The target is a YlxR domain-containing protein from unclassified Lachnospiraceae.

Target sequence: MMMTSIMKMTNISKNKSMNEKKIPMRICIGCNEPKSKKDLYRVVKLPDNTLVVDKTGKMNGRGAYICKNAECLDKAFHNGGFMRSFKMRISADQLETIKKELENDR

Starting minibinder sequence: PSEIKKELKEIVKEKRQKLESKVKKLEKHRNSDEAEELKDQAQWVLSEVKDPKNVSEKKLIRKIRILDFEIEEVEEEIEKAQ

All structures and binding effects described here are computed predictions, not measurements.

## Position 44

Serine in place of Trp44 is worth a look, because it greatly impairs predicted binding. On the binder's second helix, tryptophan lies against the target's Ile27, Ile29, Asn32, Arg84 and Ser85. Serine only grazes Asn32 and Arg84, suggesting that this patch needs a broad side chain. The starting design remains the baseline, the best design so far.

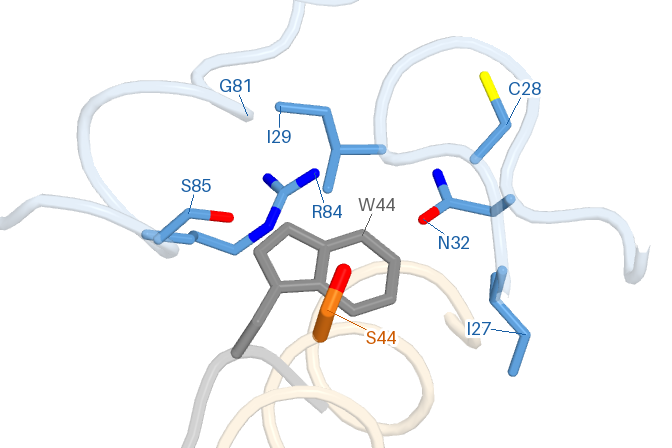
Serine (orange) in place of Trp44 (gray), with target residues including Ile27, Ile29 and Arg84 in blue. Here and below, any dashes link polar atoms that lie close in one sampled model; some don't hold up in repeat predictions, and the text doesn't count them.

## Positions 8, 48, 64 and 68

With isoleucine in place of Leu8, aspartate of Glu48, methionine of Ile64 and histidine of Asp68, the variant's predicted grip is looser. The shorter Asp48 loses glutamate's hydrogen bond to target Asn32 and salt bridge to target Arg84. Ile8 and Met64 settle against target Ile6 and the binder shifts, so no single replacement can be blamed.

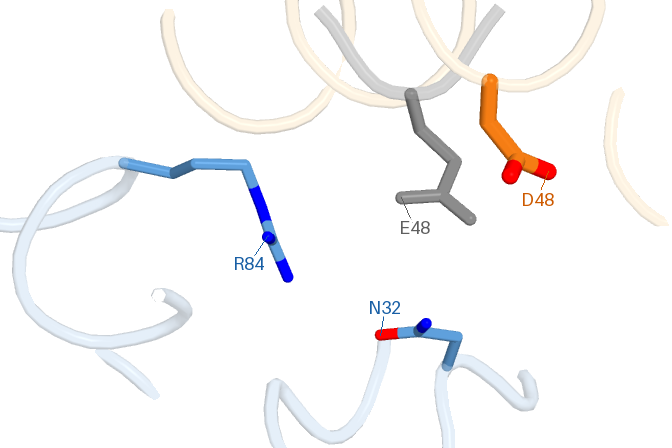
Aspartate in place of Glu48, with target Asn32 and Arg84.

## Positions 7, 38, 44 and 64

For this binder, putting phenylalanine in place of Glu7, glutamate of Leu38, isoleucine of Trp44 and asparagine of Ile64 hinders modelled binding. Glu38 gains a salt bridge to target Arg26, but Ile44 keeps only target Ser85, and positions 7 and 64 release the target's Met2, Ile6 and Thr10. The lost packing plausibly outweighs the new charge pair.

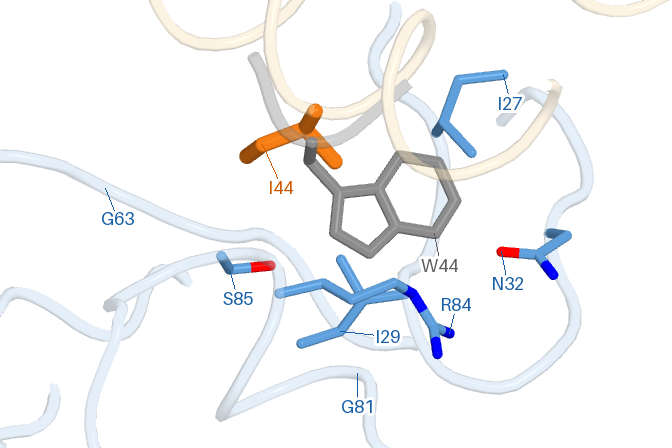
Isoleucine in place of Trp44, with target Ile27, Ile29 and Ser85.

## Position 8

With phenylalanine in place of Leu8, the modelled complex seems far more loosely bound. This first-helix leucine only brushes target Ile6 and Thr10. The ring presses on Ile6, but the binder shifts and its Glu37 loses salt bridges to target Arg26 and Lys37. Extra local packing can apparently cost better contacts elsewhere.

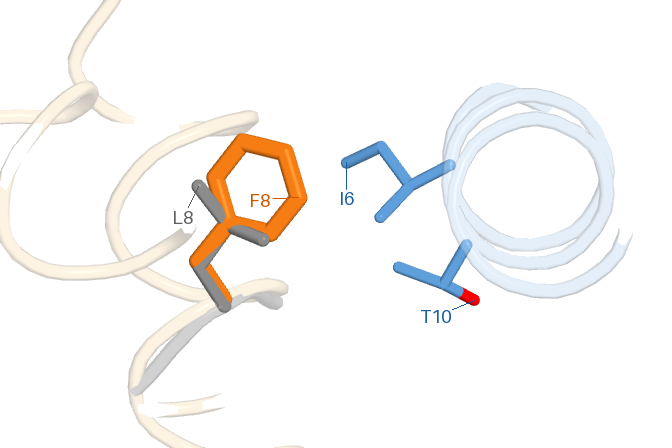
Phenylalanine in place of Leu8, with target Ile6 and Thr10 and the old binder overlaid on the new pose.

## Position 44

Phenylalanine in place of Trp44 is predicted to make the binder superior to the baseline. The smaller ring keeps target Ile29, Arg84 and Ser85 while giving up Ile27 and Asn32. It may fit more comfortably, though the contacts alone do not explain the gain. Phe44 joins the baseline.

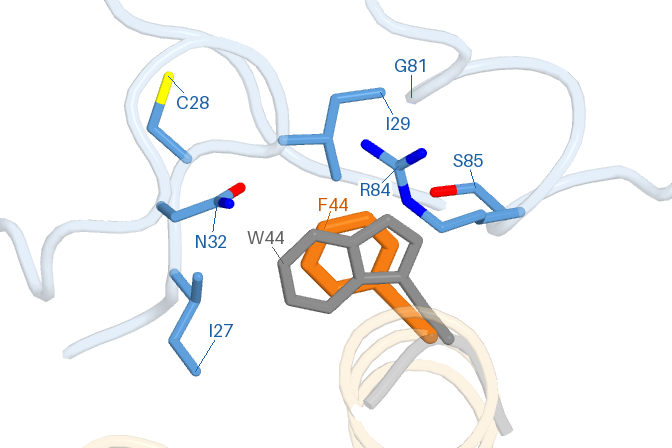
Phenylalanine in place of Trp44, with target Ile29, Arg84 and Ser85.

## Position 37

Aspartate in place of Glu37 merits a look, because it hardly moves predicted binding. This second-helix glutamate pairs with the target's Arg26, Lys37 and Arg42 and hydrogen-bonds to its Tyr65. Aspartate keeps all but Lys37, so a shorter acid seems sufficient. The baseline is unchanged.

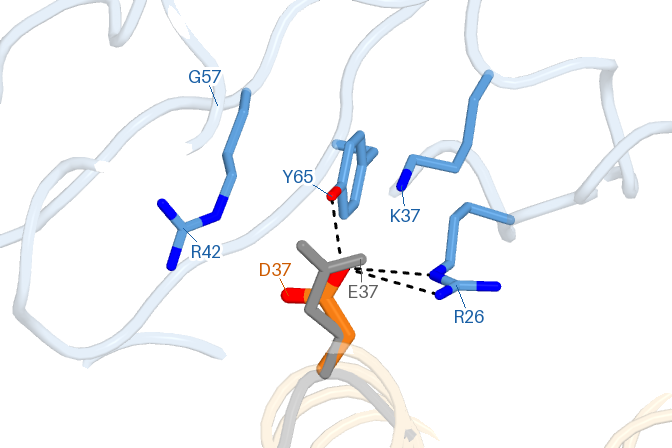
Aspartate in place of Glu37, with target Arg26, Lys37, Arg42 and Tyr65.

## Position 37

With tryptophan in place of Glu37, the variant's predicted grip is far looser. No reliable bound arrangement emerges, presumably because a bulky, neutral ring cannot stand in for an acid among positive charges.

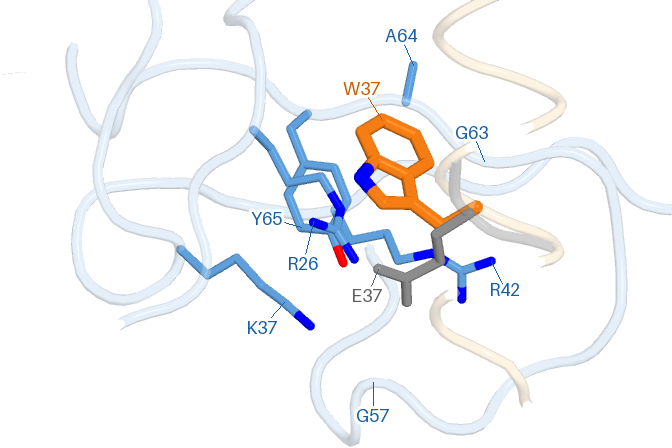
Tryptophan in place of Glu37, overlaid on the earlier pose, with target Arg26, Lys37 and Arg42.

## Position 37

For this binder, lysine in place of Glu37 severely hinders computed binding. Lysine hydrogen-bonds to the backbone of target Gly57, but the salt bridges vanish and its positive charge sits near target Arg42, probably turning attraction into repulsion.

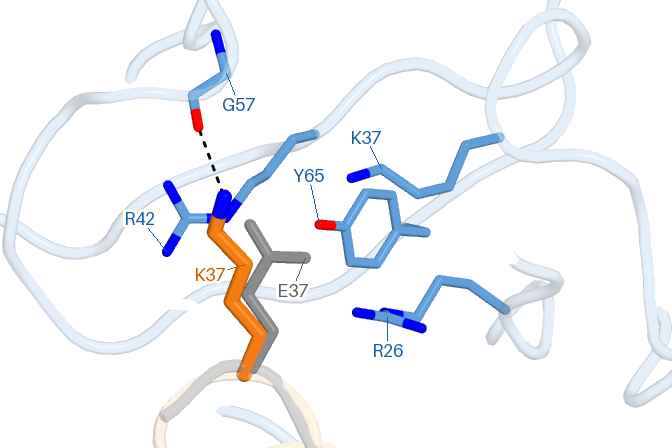
Lysine in place of Glu37, with target Arg42 and Gly57.

## Positions 37, 44, 48 and 69

With isoleucine in place of both Glu37 and Glu48, and leucine of both Phe44 and Phe69, the modelled complex seems much more loosely bound. Two salt-bridging acids and two rings go at once, including the ring covering target Met25, Ile27 and Pro34. The binder cannot be placed reliably, so its new contacts are unknown.

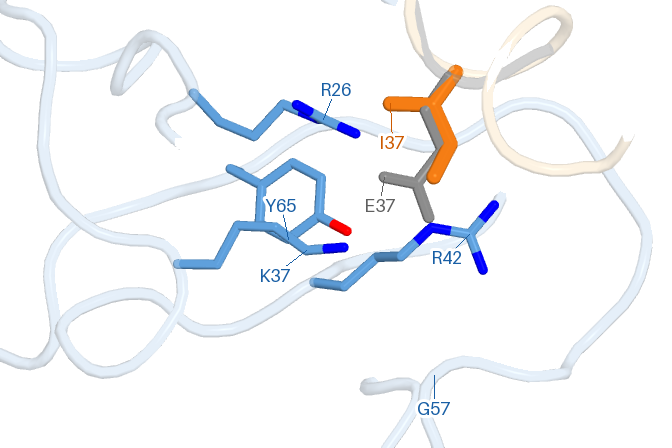
Isoleucine in place of Glu37, overlaid on the earlier pose, with target Arg26, Arg42 and Tyr65.

## Position 44

In terms of predicted binding, valine in place of Phe44 makes the binder far inferior to the baseline. Valine loses target Ile29 and merely skims Arg84 and Ser85. Being hydrophobic is apparently not enough without the ring's reach.

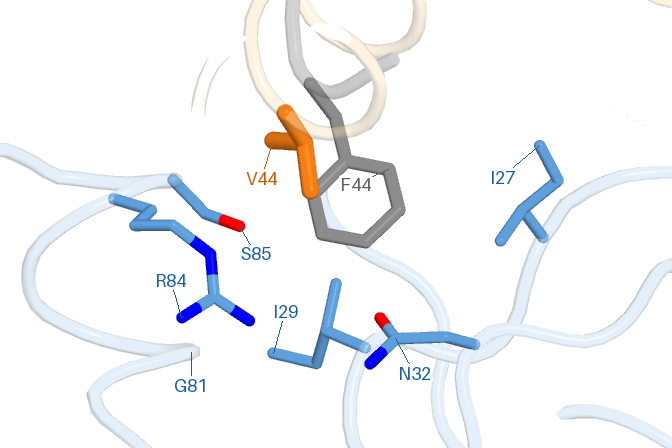
Valine in place of Phe44, with target Ile29, Arg84 and Ser85.

## Positions 37, 40, 43 and 44

Aspartate in place of both Glu37 and Gln43, asparagine of Asp40 and histidine of Phe44 deserve a look, because together they sharply impair predicted binding. The salt bridge to target Arg62 moves from position 40 to 43, and His44 adds hydrogen bonds to target Asn32 and Ser85. Burying a more polar ring may be costly, but the contacts offer no clear explanation.

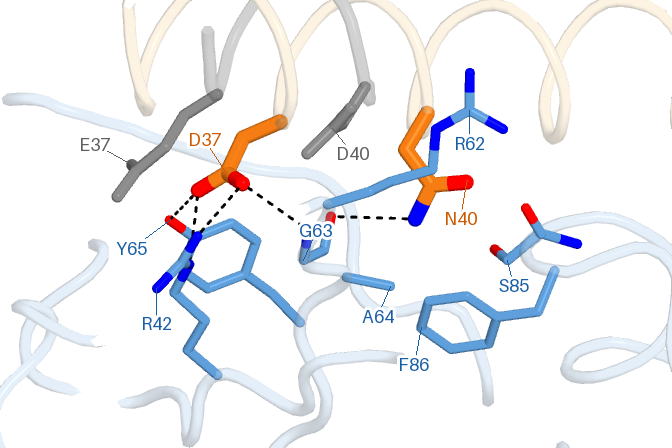
Aspartate in place of Glu37 and asparagine of Asp40, with target Arg42, Arg62 and Tyr65.

## Position 72

With glycine in place of Glu72, the variant's expected grip is about as tight as before. Neither residue makes lasting target contact from this third-helix site, and the baseline stands.

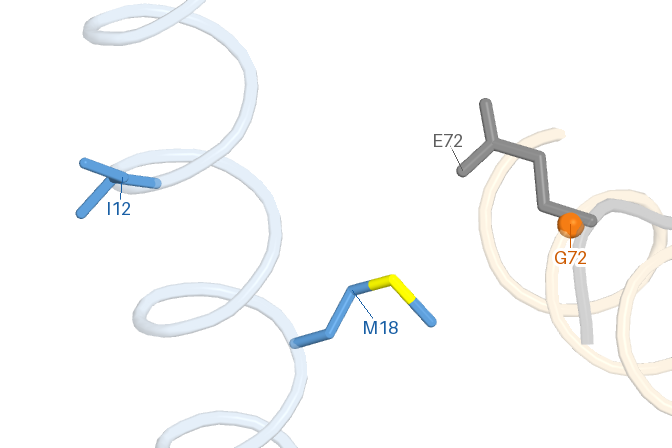
Glycine in place of Glu72, with target Ile12 and Met18.

## Positions 3, 38, 44 and 48

Putting phenylalanine in place of Glu3, methionine of Leu38, tryptophan of Phe44 and leucine of Glu48 hinders predicted binding. Position 3 leaves target Met2, while position 38 still only grazes target Arg26. Leu48 rests on target Asn32 without glutamate's polar bonds. Tryptophan, already the less favored ring at 44, may explain part of the decline.

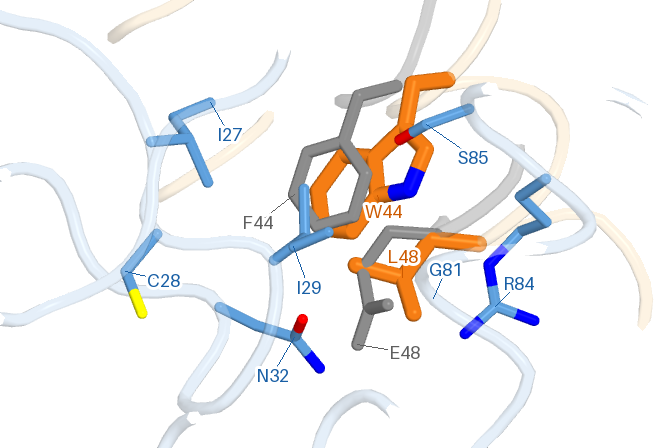
Tryptophan in place of Phe44 and leucine of Glu48, with target Ile29, Asn32 and Arg84.

## Positions 3, 37, 44 and 64

With arginine in place of both Glu3 and Glu37, tryptophan of Phe44 and valine of Ile64, the modelled complex seems more loosely bound. Arg37 faces the like charge of target Arg26, a likely penalty. The binder shifts, with Arg3 losing target Met2 and Trp44 missing target Ile29, though Val64 retains target Thr10.

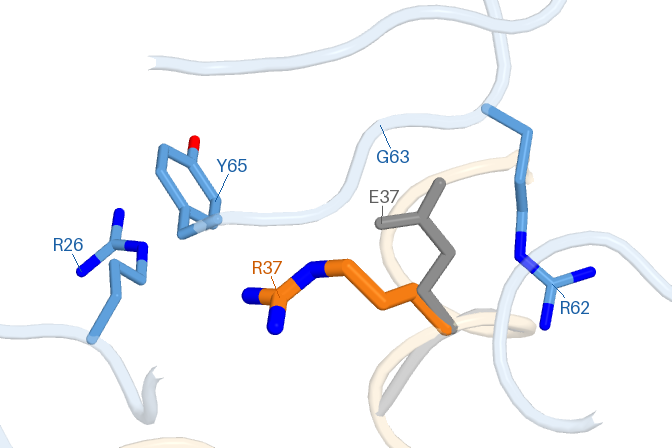
Arginine in place of Glu37, with target Arg26 and Tyr65 and the old binder overlaid on the new pose.

## Positions 7, 40, 44 and 69

Proline in place of Glu7, serine of Asp40 and methionine of both Phe44 and Phe69 are predicted to leave the binder far inferior to the baseline. Ser40 forfeits the salt bridge to target Arg62 and Met44 holds only target Ser85, while Met69 preserves its partners. Pro7 loses target Ile6 and may distort the first helix. The binder also moves, further obscuring the cause.

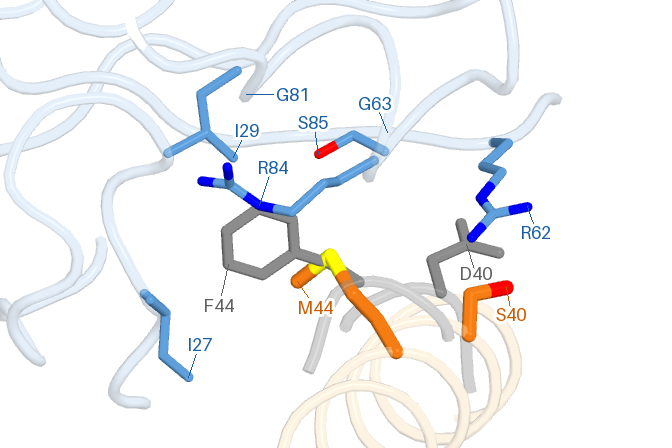
Methionine in place of Phe44 and serine of Asp40, with target Arg62, Arg84 and Ser85.

## Position 40

Tyrosine in place of Asp40 is worth a look, because it leaves predicted binding about level. The salt bridge to target Arg62 and hydrogen bond to the target's Gly63 backbone disappear. Tyrosine still lies against Arg62, as aromatic rings often do with arginine, and binder Phe44 gains target Ile27, which may compensate. The baseline keeps Asp40.

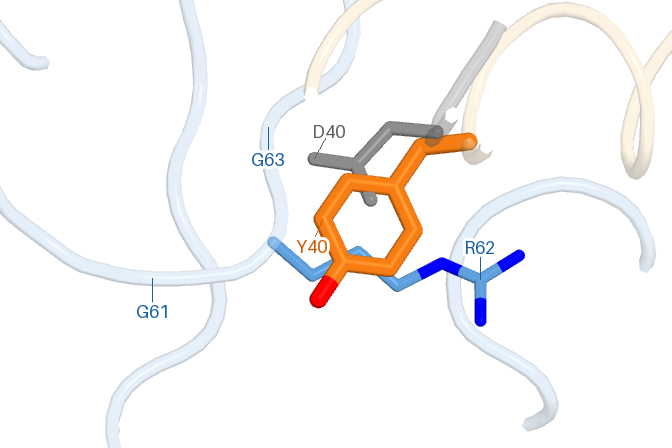
Tyrosine in place of Asp40, with target Gly61, Arg62 and Gly63.

## Positions 37, 48, 66 and 72

With aspartate in place of Glu37, leucine of both Glu48 and Ile66, and glutamine of Glu72, the variant's predicted grip is tighter. Asp37 holds target Arg26, Arg42 and Tyr65, and Leu48 stays against target Asn32 and Arg84 without polar bonds. Position 66, which only brushed target Asn32, now meets target Ile27, while Gln72 has no steady partner. Added nonpolar packing may help, but neither leucine is tested alone. All four replacements enter the baseline.

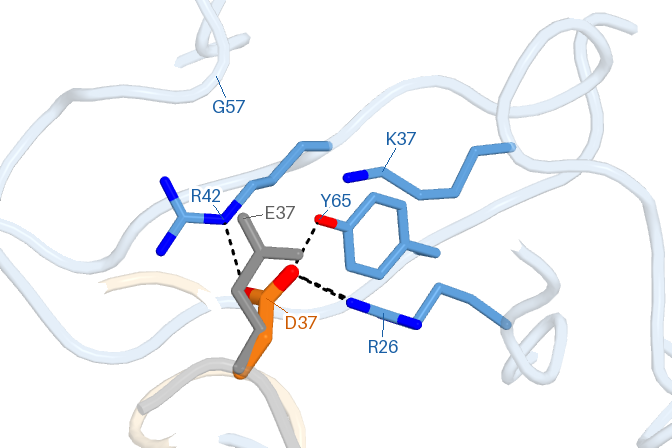
Aspartate in place of Glu37, with target Arg26, Arg42 and Tyr65.

## Position 34

For this binder, aspartate in place of Glu34 is essentially neutral for predicted binding. Either acid reaches target Arg26 from the second helix, so length seems unimportant. Glu34 stays.

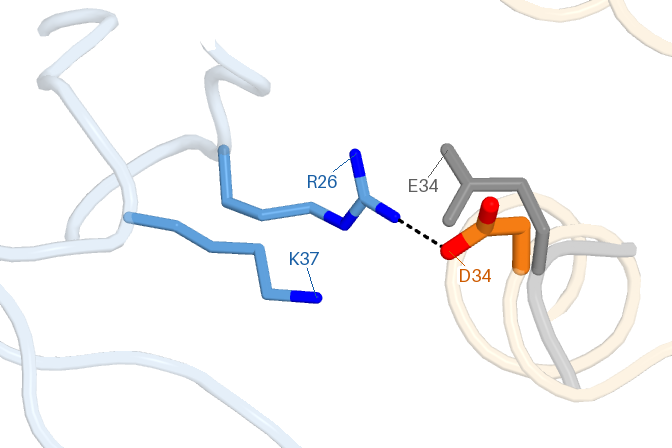
Aspartate in place of Glu34, with target Arg26 and Lys37.

## Position 73

With glutamine in place of Glu73, the modelled complex seems about as tightly bound. This third-helix position trades a glancing contact with target Arg26 for a hydrogen bond to the target's Met25 backbone, which perhaps only replaces a bond to water. The replacement is not kept.

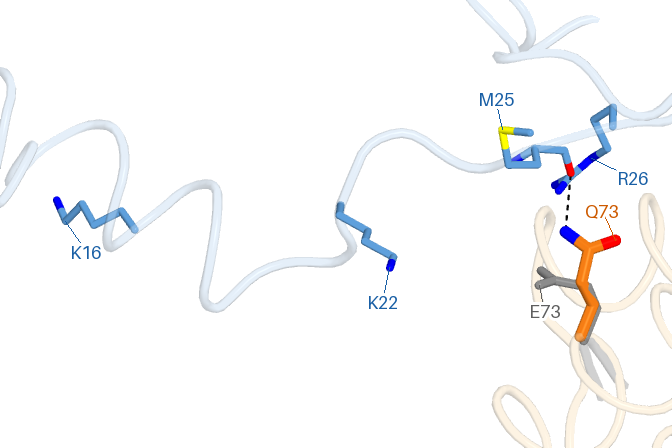
Glutamine in place of Glu73, with target Met25 and Arg26.

## What the predictions favor

The best design carries Asp37, Phe44, Leu48, Leu66 and Gln72. It is predicted to bind far better than the start, through a confidently modelled interface.

Final sequence: PSEIKKELKEIVKEKRQKLESKVKKLEKHRNSDEAEDLKDQAQFVLSLVKDPKNVSEKKLIRKIRLLDFEIQEVEEEIEKAQ

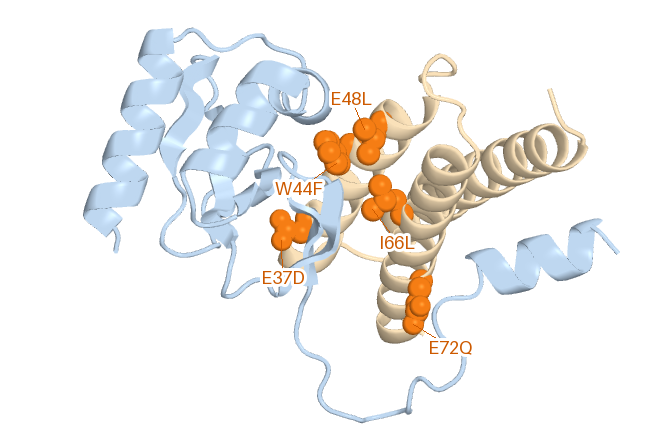
The final complex, with the target pale blue, the binder pale orange and side chains changed from the start as orange spheres.

The predictions favor a binder anchored by its second helix. Position 37 needs an acid, of either length, facing target Arg26, Arg42 and Tyr65. Position 44 does best with phenylalanine, ahead of tryptophan, against target Ile29 and Arg84. Nearby sites are more tolerant: 34 accepts either acid, 40 accepts aspartate or tyrosine, and 48 accepts leucine in the final combination.

Nonpolar contacts surround this anchor. The binder's Leu66 and Phe69 together cover target Met25, Ile27 and Pro34, while its Leu8, Ile11, Ile61 and Ile64 meet the target's N-terminal helix.

The predictions argue against a positive charge or bulky neutral residue at 37, a small side chain at 44, and phenylalanine at 8. They also give little reward for extra hydrogen bonds alone, so a new contact is best judged alongside whatever it displaces.